A nanobody against a bacterial PIN-family toxin

The nanobody covered a largely helical face of the toxin component of a PIN-family toxin-antitoxin system, where hydrophobic side chains lie between basic loops and an acidic helix. All structures and binding effects here are predictions, as none of these nanobodies was made or assayed.

Target: MGKETKEGLRVVLDTNVFVSALLFRGETAKLVRWWQEGKIVPVVTGETYDELVTALKYPKFKLSAEESKAVMNEEVLPYIDVIEVTHPVKGTSPDPDDDKFLSCAVSGKTTYLVTGDKGLLSLGQYRGLRITGVREFIEKMEKK

Starting nanobody: EVQLVESGGGLVQAGGSLRLSCVASGIDIEGNFLAWYRQPPGNERDWVATILHESTFYADSVKGRFTVSRDNAKNTLYLQMNSLEPEDTATYYCWDLQHDIWGQGTLVTVSS

This is the structural model for those sequences.
């Protein structure tokens, strides 16, 4: 059964932030606890979800196929909101491959896009969407 | 120096139990992505179980029989193995993803 609550803060996490939260110790790992508790709701599209699945299979992480599938099915899928792109964004980010995260964020009515990508960060804001780094996002969440 | 050291392997009859330990030194394992893998004789390593923050994950072949846990105060990862079968015979390794280090392994032999 997927994640049912929508009361938490709706966010888009770029793929590297998502992977860092799932696999590595550090401040980014707080995001996992927060989505398990319903404090944030990660929003994905089919395209951004597929990118995450592909990234977890990269040989450098040395996860078995069964292990990566278990992580996605048990730690990610129950807590995310999967949406369709209704407001595509094109030609906005310096790297066209990053437009998918903006499309997800706008279509998903999200408050934050959390990323380490300098191109996306250079936009600052986009149609009320706040584009921030991981450390800045965590600091804002902990002030509440 | 950074290392992981497994212990607790041995010979056990089918249906029995063993508890494996993996003691870490030179690193702090709290919150790390830690896994048990096993290598049956003549085969490749297979994933067994993972602990990630507070969540645990298990291969289908061991689900319900094995339990992974972590004691942060002792800097130790455990694998409790119940209802052992001859097919569980393998060298068991612990692995820390963040540092990409493996232990040297501990042999478990399950006789029928």
């Amino acid at each position: 059964m997927g994640k049912e609550t929508k009361e938490g803060l709706r966010v888009v996490l770029d793929t590297n932030v998502f992977v860092s939260a799932l696999l590595f110790r550090g401040e980014t790992a707080k995001l996992v606890r927060w989505w398990q508790e319903g404090k944030i709701v990660p929003v994905v599209t089919g395209e951004t979800y597929d990118e995450l699945v592909t990234a977890l299979k990269y040989p450098k992480f040395k996860l078995s196929a069964e292990e990566s599938k278990a992580v996605m099915n048990e730690e990610v899928l129950p807590y995310i909101d999967v949406i369709e792109v209704t407001h595509p964004v094109k030609g906005t980010s310096p790297d066209p491959d990053d437009d998918k995260f903006l499309s997800c964020a706008v279509s998903g009515k999200t408050t934050y896009l959390v990323t380490g990508d300098k191109g996306l960060l250079s936009l600052g804001q986009y149609r009320g969407l706040r584009i921030t780094g991981v450390r800045e996002f965590i600091e804002k969440m902990e002030k509440k | 120096e950074v290392q992981l050291v497994e212990s607790g392997g041995g010979l056990v009859q089918a249906g029995g139990s063993l508890r494996l330990s993996c003691v870490a030194s030179g690193i702090d394992i709290e919150g790390n992505f830690l896994a048990w893998y096993r290598q049956p004789p003549g085969n490749e390593r297979d994933w067994v179980a993972t602990i990630l923050h507070e969540s645990t994950f298990y291969a289908d072949s061991v689900k319900g029989r094995f339990t992974v846990s972590r004691d942060n105060a002792k800097n130790t990862l455990y694998l409790q193995m119940n209802s052992l079968e001859p097919e569980d015979t393998a060298t068991y390794y612990c692995w820390d993803l963040q540092h990409d280090i493996w232990g040297q392994g501990t042999l478990v032999t399950v006789s029928s």

Numbering is sequential along each chain, with no antibody scheme applied. Substitutions are always in the binder, and each mutant was made from and compared with the running best, initially the starting nanobody.

The first mutant combined T50P and L52M in CDR2, where Thr50 hydrogen-bonded to target Glu67 and Leu52 lay against target Leu22. The modelled interface deteriorated sharply, and no reliable pose emerged. Proline lacks threonine's hydroxyl and may distort the strand, but the two effects could not be separated.

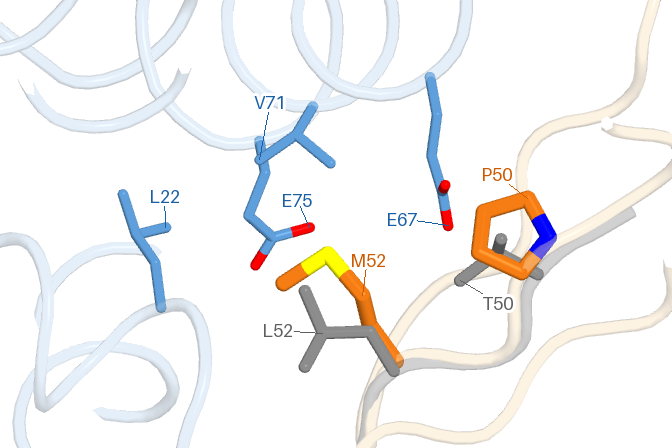
T50P and L52M overlaid on the earlier pose near target Leu22 and Glu67, with old side chains gray, new ones orange and target residues blue. Dashes in these pictures mark polar contacts in a single prediction; the text follows the consensus of the predictions, so the two can differ.

F33W enlarged a CDR1 ring that touched target Leu23, Leu63, Glu67 and Val71. It was computed to be unfavorable. The binder's placement became uncertain, perhaps because the indole was too bulky.

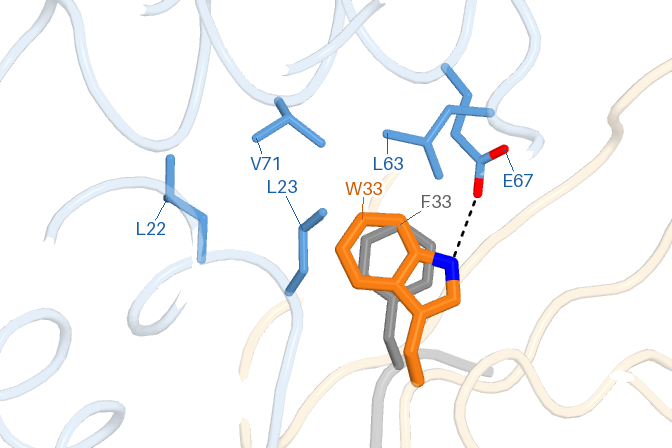
F33W with target Leu23, Leu63, Glu67 and Val71.

F33R put a long, charged side chain in place of the same ring. The modelled interface improved greatly, and this became the running best. Binder Arg33 kept contact with target Leu63 and hydrogen-bonded to the backbone of target Phe61, although framework Tyr37 and Trp47 lost their hydrogen bonds. Arginine probably suits the site by pairing a flexible, nonpolar stem with a tip that can reach backbone carbonyls.

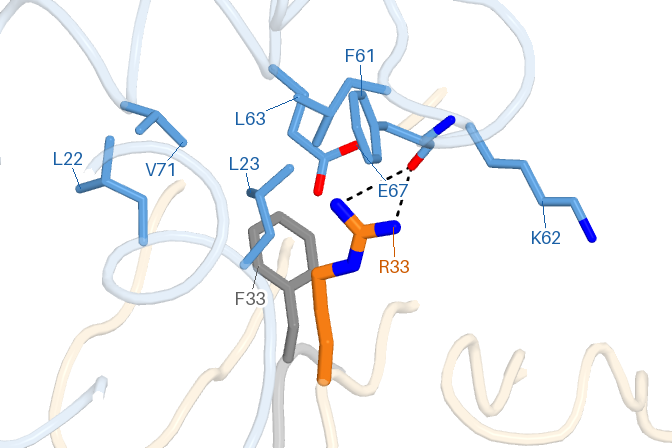
F33R with target Phe61, Leu63 and Glu67.

D28Y replaced a CDR1 aspartate that by now only grazed target Arg25. The modelled interface was essentially unchanged, and the substitution was not kept. Tyr28 found no lasting contact, suggesting that this position mattered little.

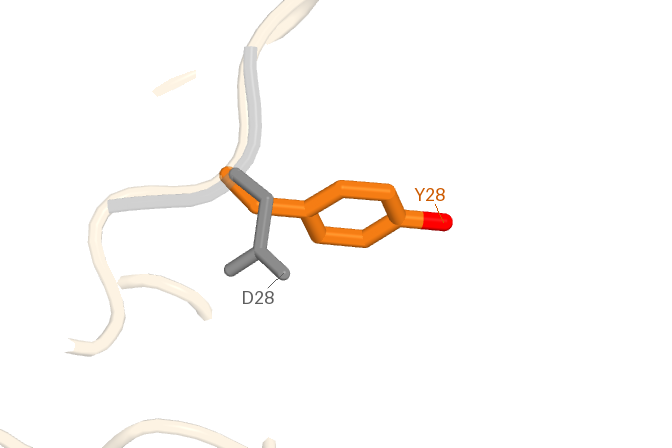
D28Y, with no target residue near enough to be drawn.

D28F was paired with L52V, which shortened a leucine now resting on target Leu23. The pair was computed to be unfavorable. Phe28 made no stable contact, while Val52 still reached Leu23. Since tyrosine was tolerated at 28, valine is the likelier cause, though the contacts do not show why.

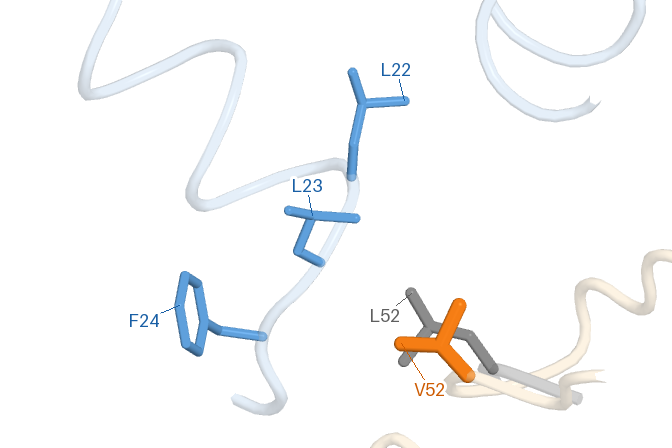
L52V with target Leu22, Leu23 and Phe24.

In CDR3, D100L replaced the aspartate that formed a salt bridge with target Lys62. The modelled interface deteriorated badly. Leu100 merely brushed target Lys60, and binder Leu97 also lost contact with Lys62. This lysine-bearing loop appears to need an acidic partner.

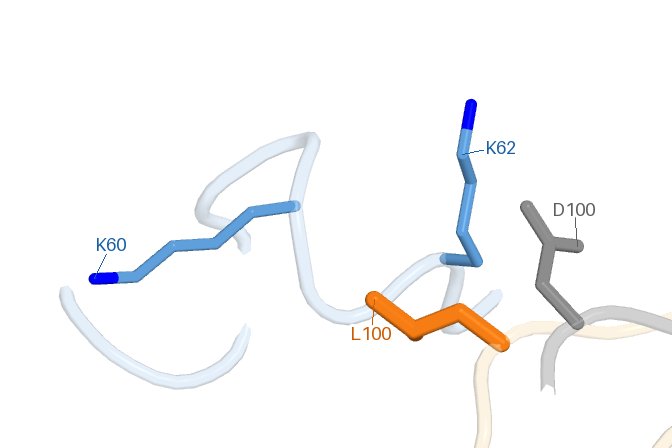
D100L with target Lys60 and Lys62.

G31D and H53M changed a CDR1 glycine that skimmed target Arg25 and a CDR2 histidine lying on target Ala29. Together they were computed to be strongly unfavorable. Both new residues touched Arg25, and Met53 retained Ala29, but binder Glu30 and Asn32 lost their hydrogen bonds to Arg25. Crowding around that arginine is one possible explanation.

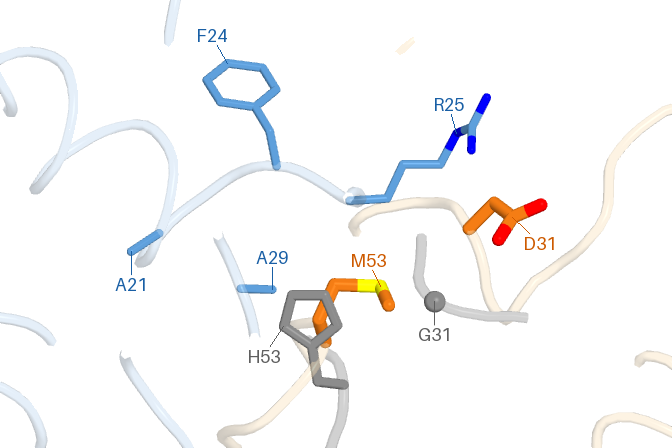
G31D and H53M with target Arg25 and Ala29.

R33N shortened the arginine that engaged target Phe61 and Leu63, while E54F replaced a CDR2 glutamate with no persistent contact. The modelled interface deteriorated severely. Asn33 bonded to the backbone of target Leu23 instead, and Phe54 lay against the target's own Arg33. Asparagine was probably too short to reach Phe61, though E54F may share the blame.

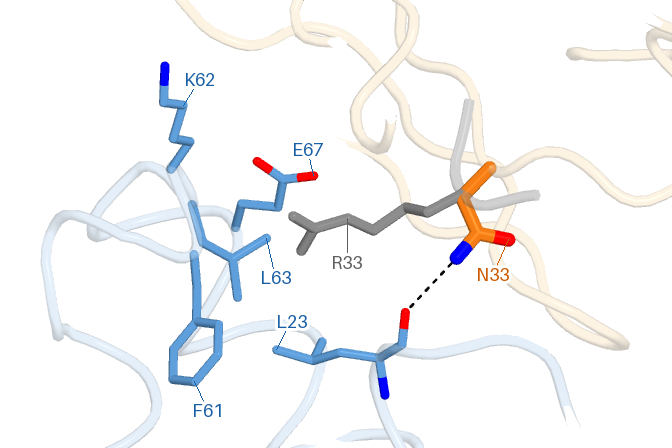
R33N with target Leu23, Phe61 and Leu63.

D28E lengthened the aspartate at the edge of target Arg25, and R33W put an indole where arginine had met target Phe61 and Leu63. This mutant was computed to be highly unfavorable. It had no dependable pose, echoing the earlier tryptophan at 33.

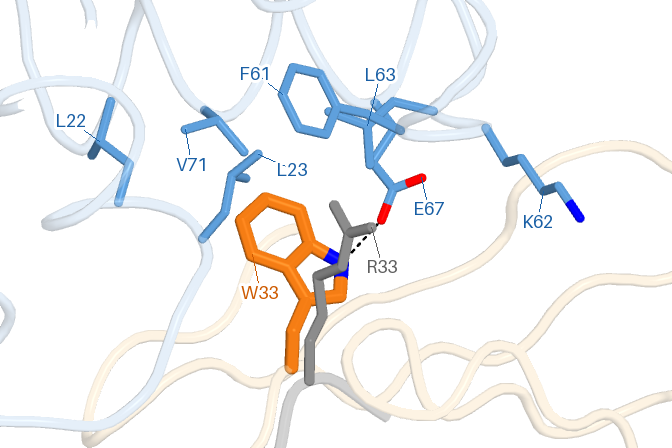
R33W with target Phe61, Leu63 and Glu67.

Next, D28G removed the side chain near target Arg25, and L52Q made the contact with target Leu23 polar. The modelled interface deteriorated markedly. Gly28 stayed marginal, Gln52 only grazed target Leu22, Leu23 and Phe24, and binder Arg33 left target Phe61 for Leu22, Leu23 and Glu67. An amide may fit this hydrophobic patch poorly.

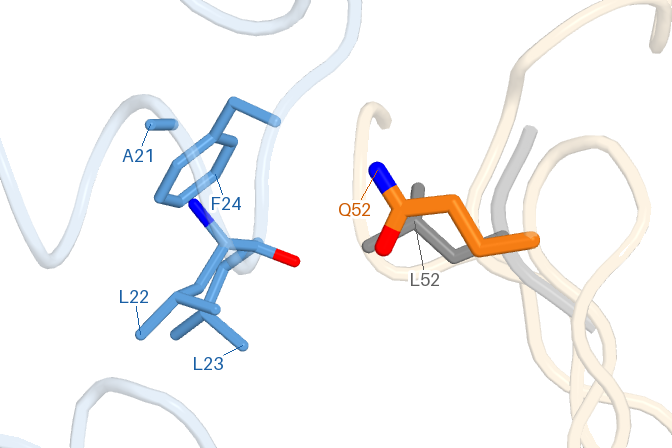
L52Q with target Leu22, Leu23 and Phe24.

L52A trimmed the leucine on target Leu23, and W95Y changed a CDR3 tryptophan lying against target Lys62. The combination was computed to be very unfavorable. Tyr95 preserved its contact, but Ala52 had none, and binder Arg33 again turned from Phe61 toward Leu22 and Leu23. It may have been drawn into the space that leucine vacated.

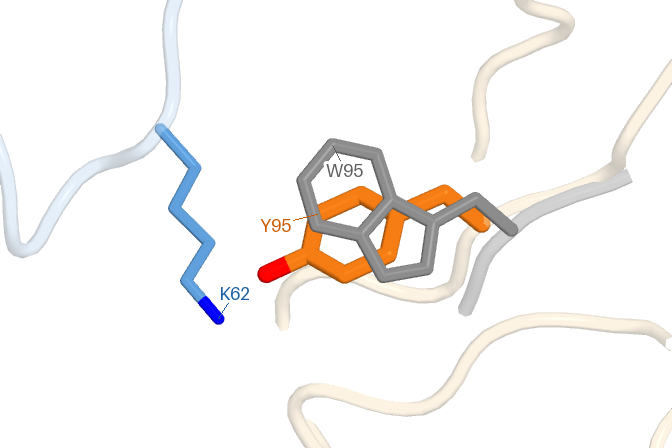
W95Y with target Lys62.

N32D charged a CDR1 asparagine that hydrogen-bonded to target Arg25. It was computed to be about neutral and was not carried forward. Asp32 formed a salt bridge with Arg25, which at an exposed site may be worth little more than the hydrogen bond.

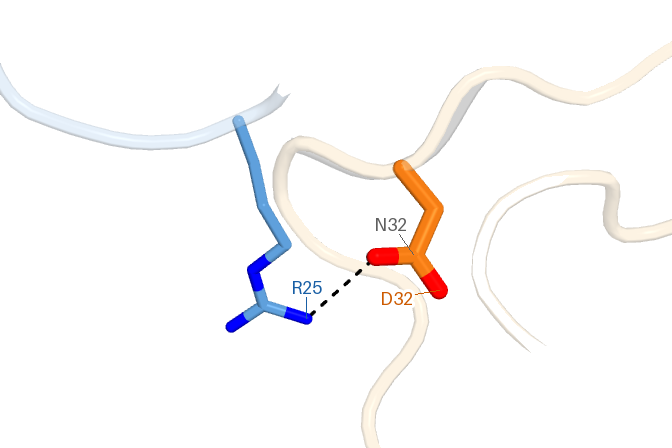
N32D with target Arg25.

G31D returned, again replacing the glycine beside target Arg25, this time with L97F at a CDR3 leucine touching target Lys62. The modelled interface improved, and both substitutions entered the running best. Asp31 rested on Arg25 and bonded to the backbone of target Gly26, while Phe97 spanned target Phe24, Phe61 and Lys62. Aromatic packing and an acid beside arginine could each have helped. The result also pointed to H53M as the likelier problem in the earlier pairing.

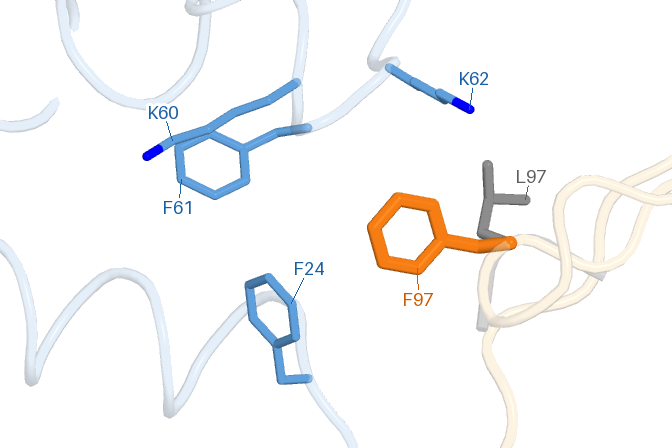
L97F with target Phe24, Phe61 and Lys62.

N32F replaced the asparagine bonded to target Arg25, and F97M replaced the ring on target Phe24, Phe61 and Lys62. The modelled interface deteriorated steeply. Phe32 and Met97 kept only glancing contact with Arg25 and Phe61, respectively, so either the lost hydrogen bond or the lost packing could be responsible.

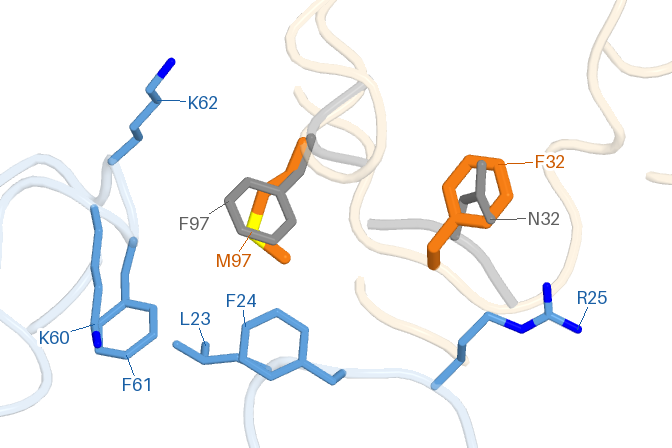
N32F and F97M with target Phe24, Arg25, Phe61 and Lys62.

L52Y, on its own, changed the leucine against target Leu23. It was computed to be strongly unfavorable. Tyr52 bonded to the backbone of target Phe24, binder His53 lost its bond to that backbone, and binder Arg33 let go of target Phe61. The large polar ring seems to have displaced its neighbors.

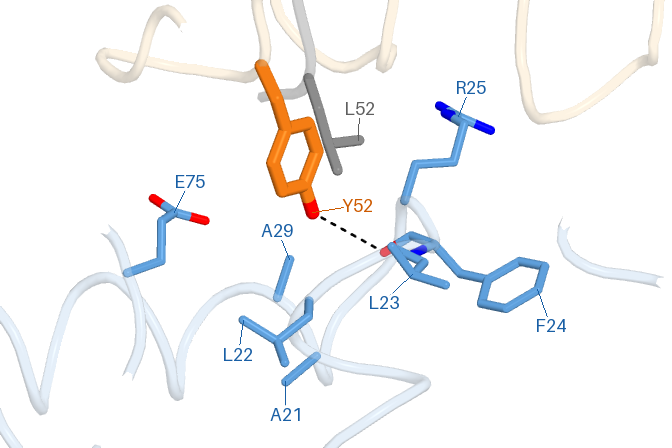
L52Y with target Leu22, Leu23 and Phe24.

L52I altered the branching of the same leucine, while F57L replaced a CDR2 ring on target Ala70, Val71, Glu74 and Glu75. The pair was computed to be favorable and joined the running best. Ile52 lightly touched target Leu22 and Leu23, Leu57 kept the ring's contacts except Glu75, and binder His53 gained a bond to the backbone of target Ala21. Compact aliphatic residues may have let CDR2 settle better, but neither was tried alone.

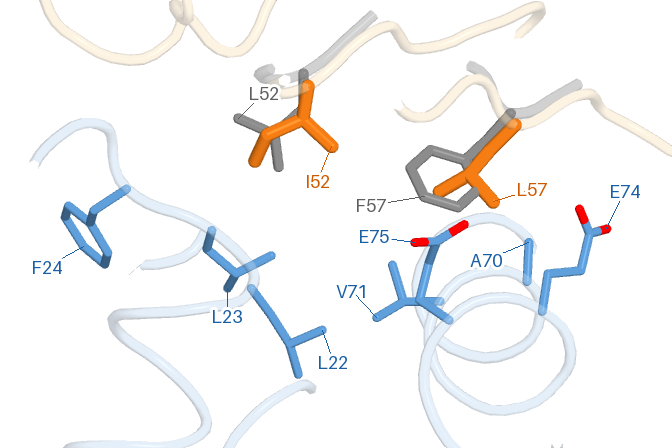
L52I and F57L with target Leu22, Leu23, Ala70, Val71 and Glu74.

S55V replaced a CDR2 serine hydrogen-bonded to target Gln36 and Glu75, and F97Y added a hydroxyl to the ring on target Phe24, Phe61 and Lys62. The modelled interface deteriorated. Tyr97 kept that packing and added a bond to the backbone of target Lys60, whereas Val55 simply leaned on Glu75. Losing the serine's hydrogen bonds was the more plausible cost.

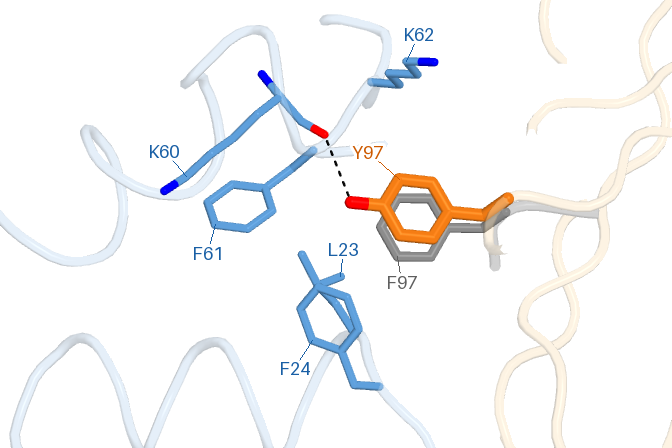
F97Y with target Phe24, Lys60, Phe61 and Lys62.

The best design overall carried G31D, F33R, L52I, F57L and L97F. Its modelled interface was confidently placed and much improved over the start.

Final nanobody: EVQLVESGGGLVQAGGSLRLSCVASGIDIEDNRLAWYRQPPGNERDWVATIIHESTLYADSVKGRFTVSRDNAKNTLYLQMNSLEPEDTATYYCWDFQHDIWGQGTLVTVSS

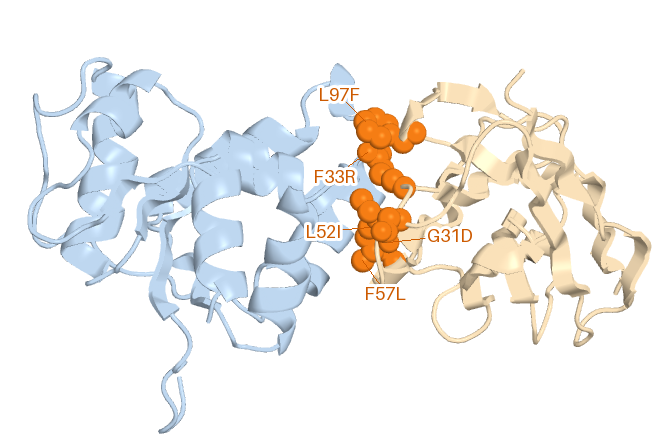
The final complex, with the target pale blue, the binder pale orange and side chains that differ from the start as orange spheres.

The predictions favored a binder that grips the target's Phe61–Leu63 loop, with arginine at 33 reaching its backbone and aspartate at 100 pairing with Lys62. These two had the clearest support from single substitutions. The best model also placed aromatic residues at 95 and 97 against that loop, and aspartate at 31 and asparagine at 32 beside target Arg25, with aspartate about equally acceptable at 32. In CDR2 it had medium-sized aliphatic residues at 52 and 57, and hydrogen-bonding Thr50, His53 and Ser55, while framework Trp47 lay on the acidic helix. Position 28 appeared to offer little. The predictions argued against tryptophan at 33, tyrosine at 52 and leucine at 100, and, less directly, against small or polar residues at 52 and nonpolar replacements for the hydrogen-bonding side chains.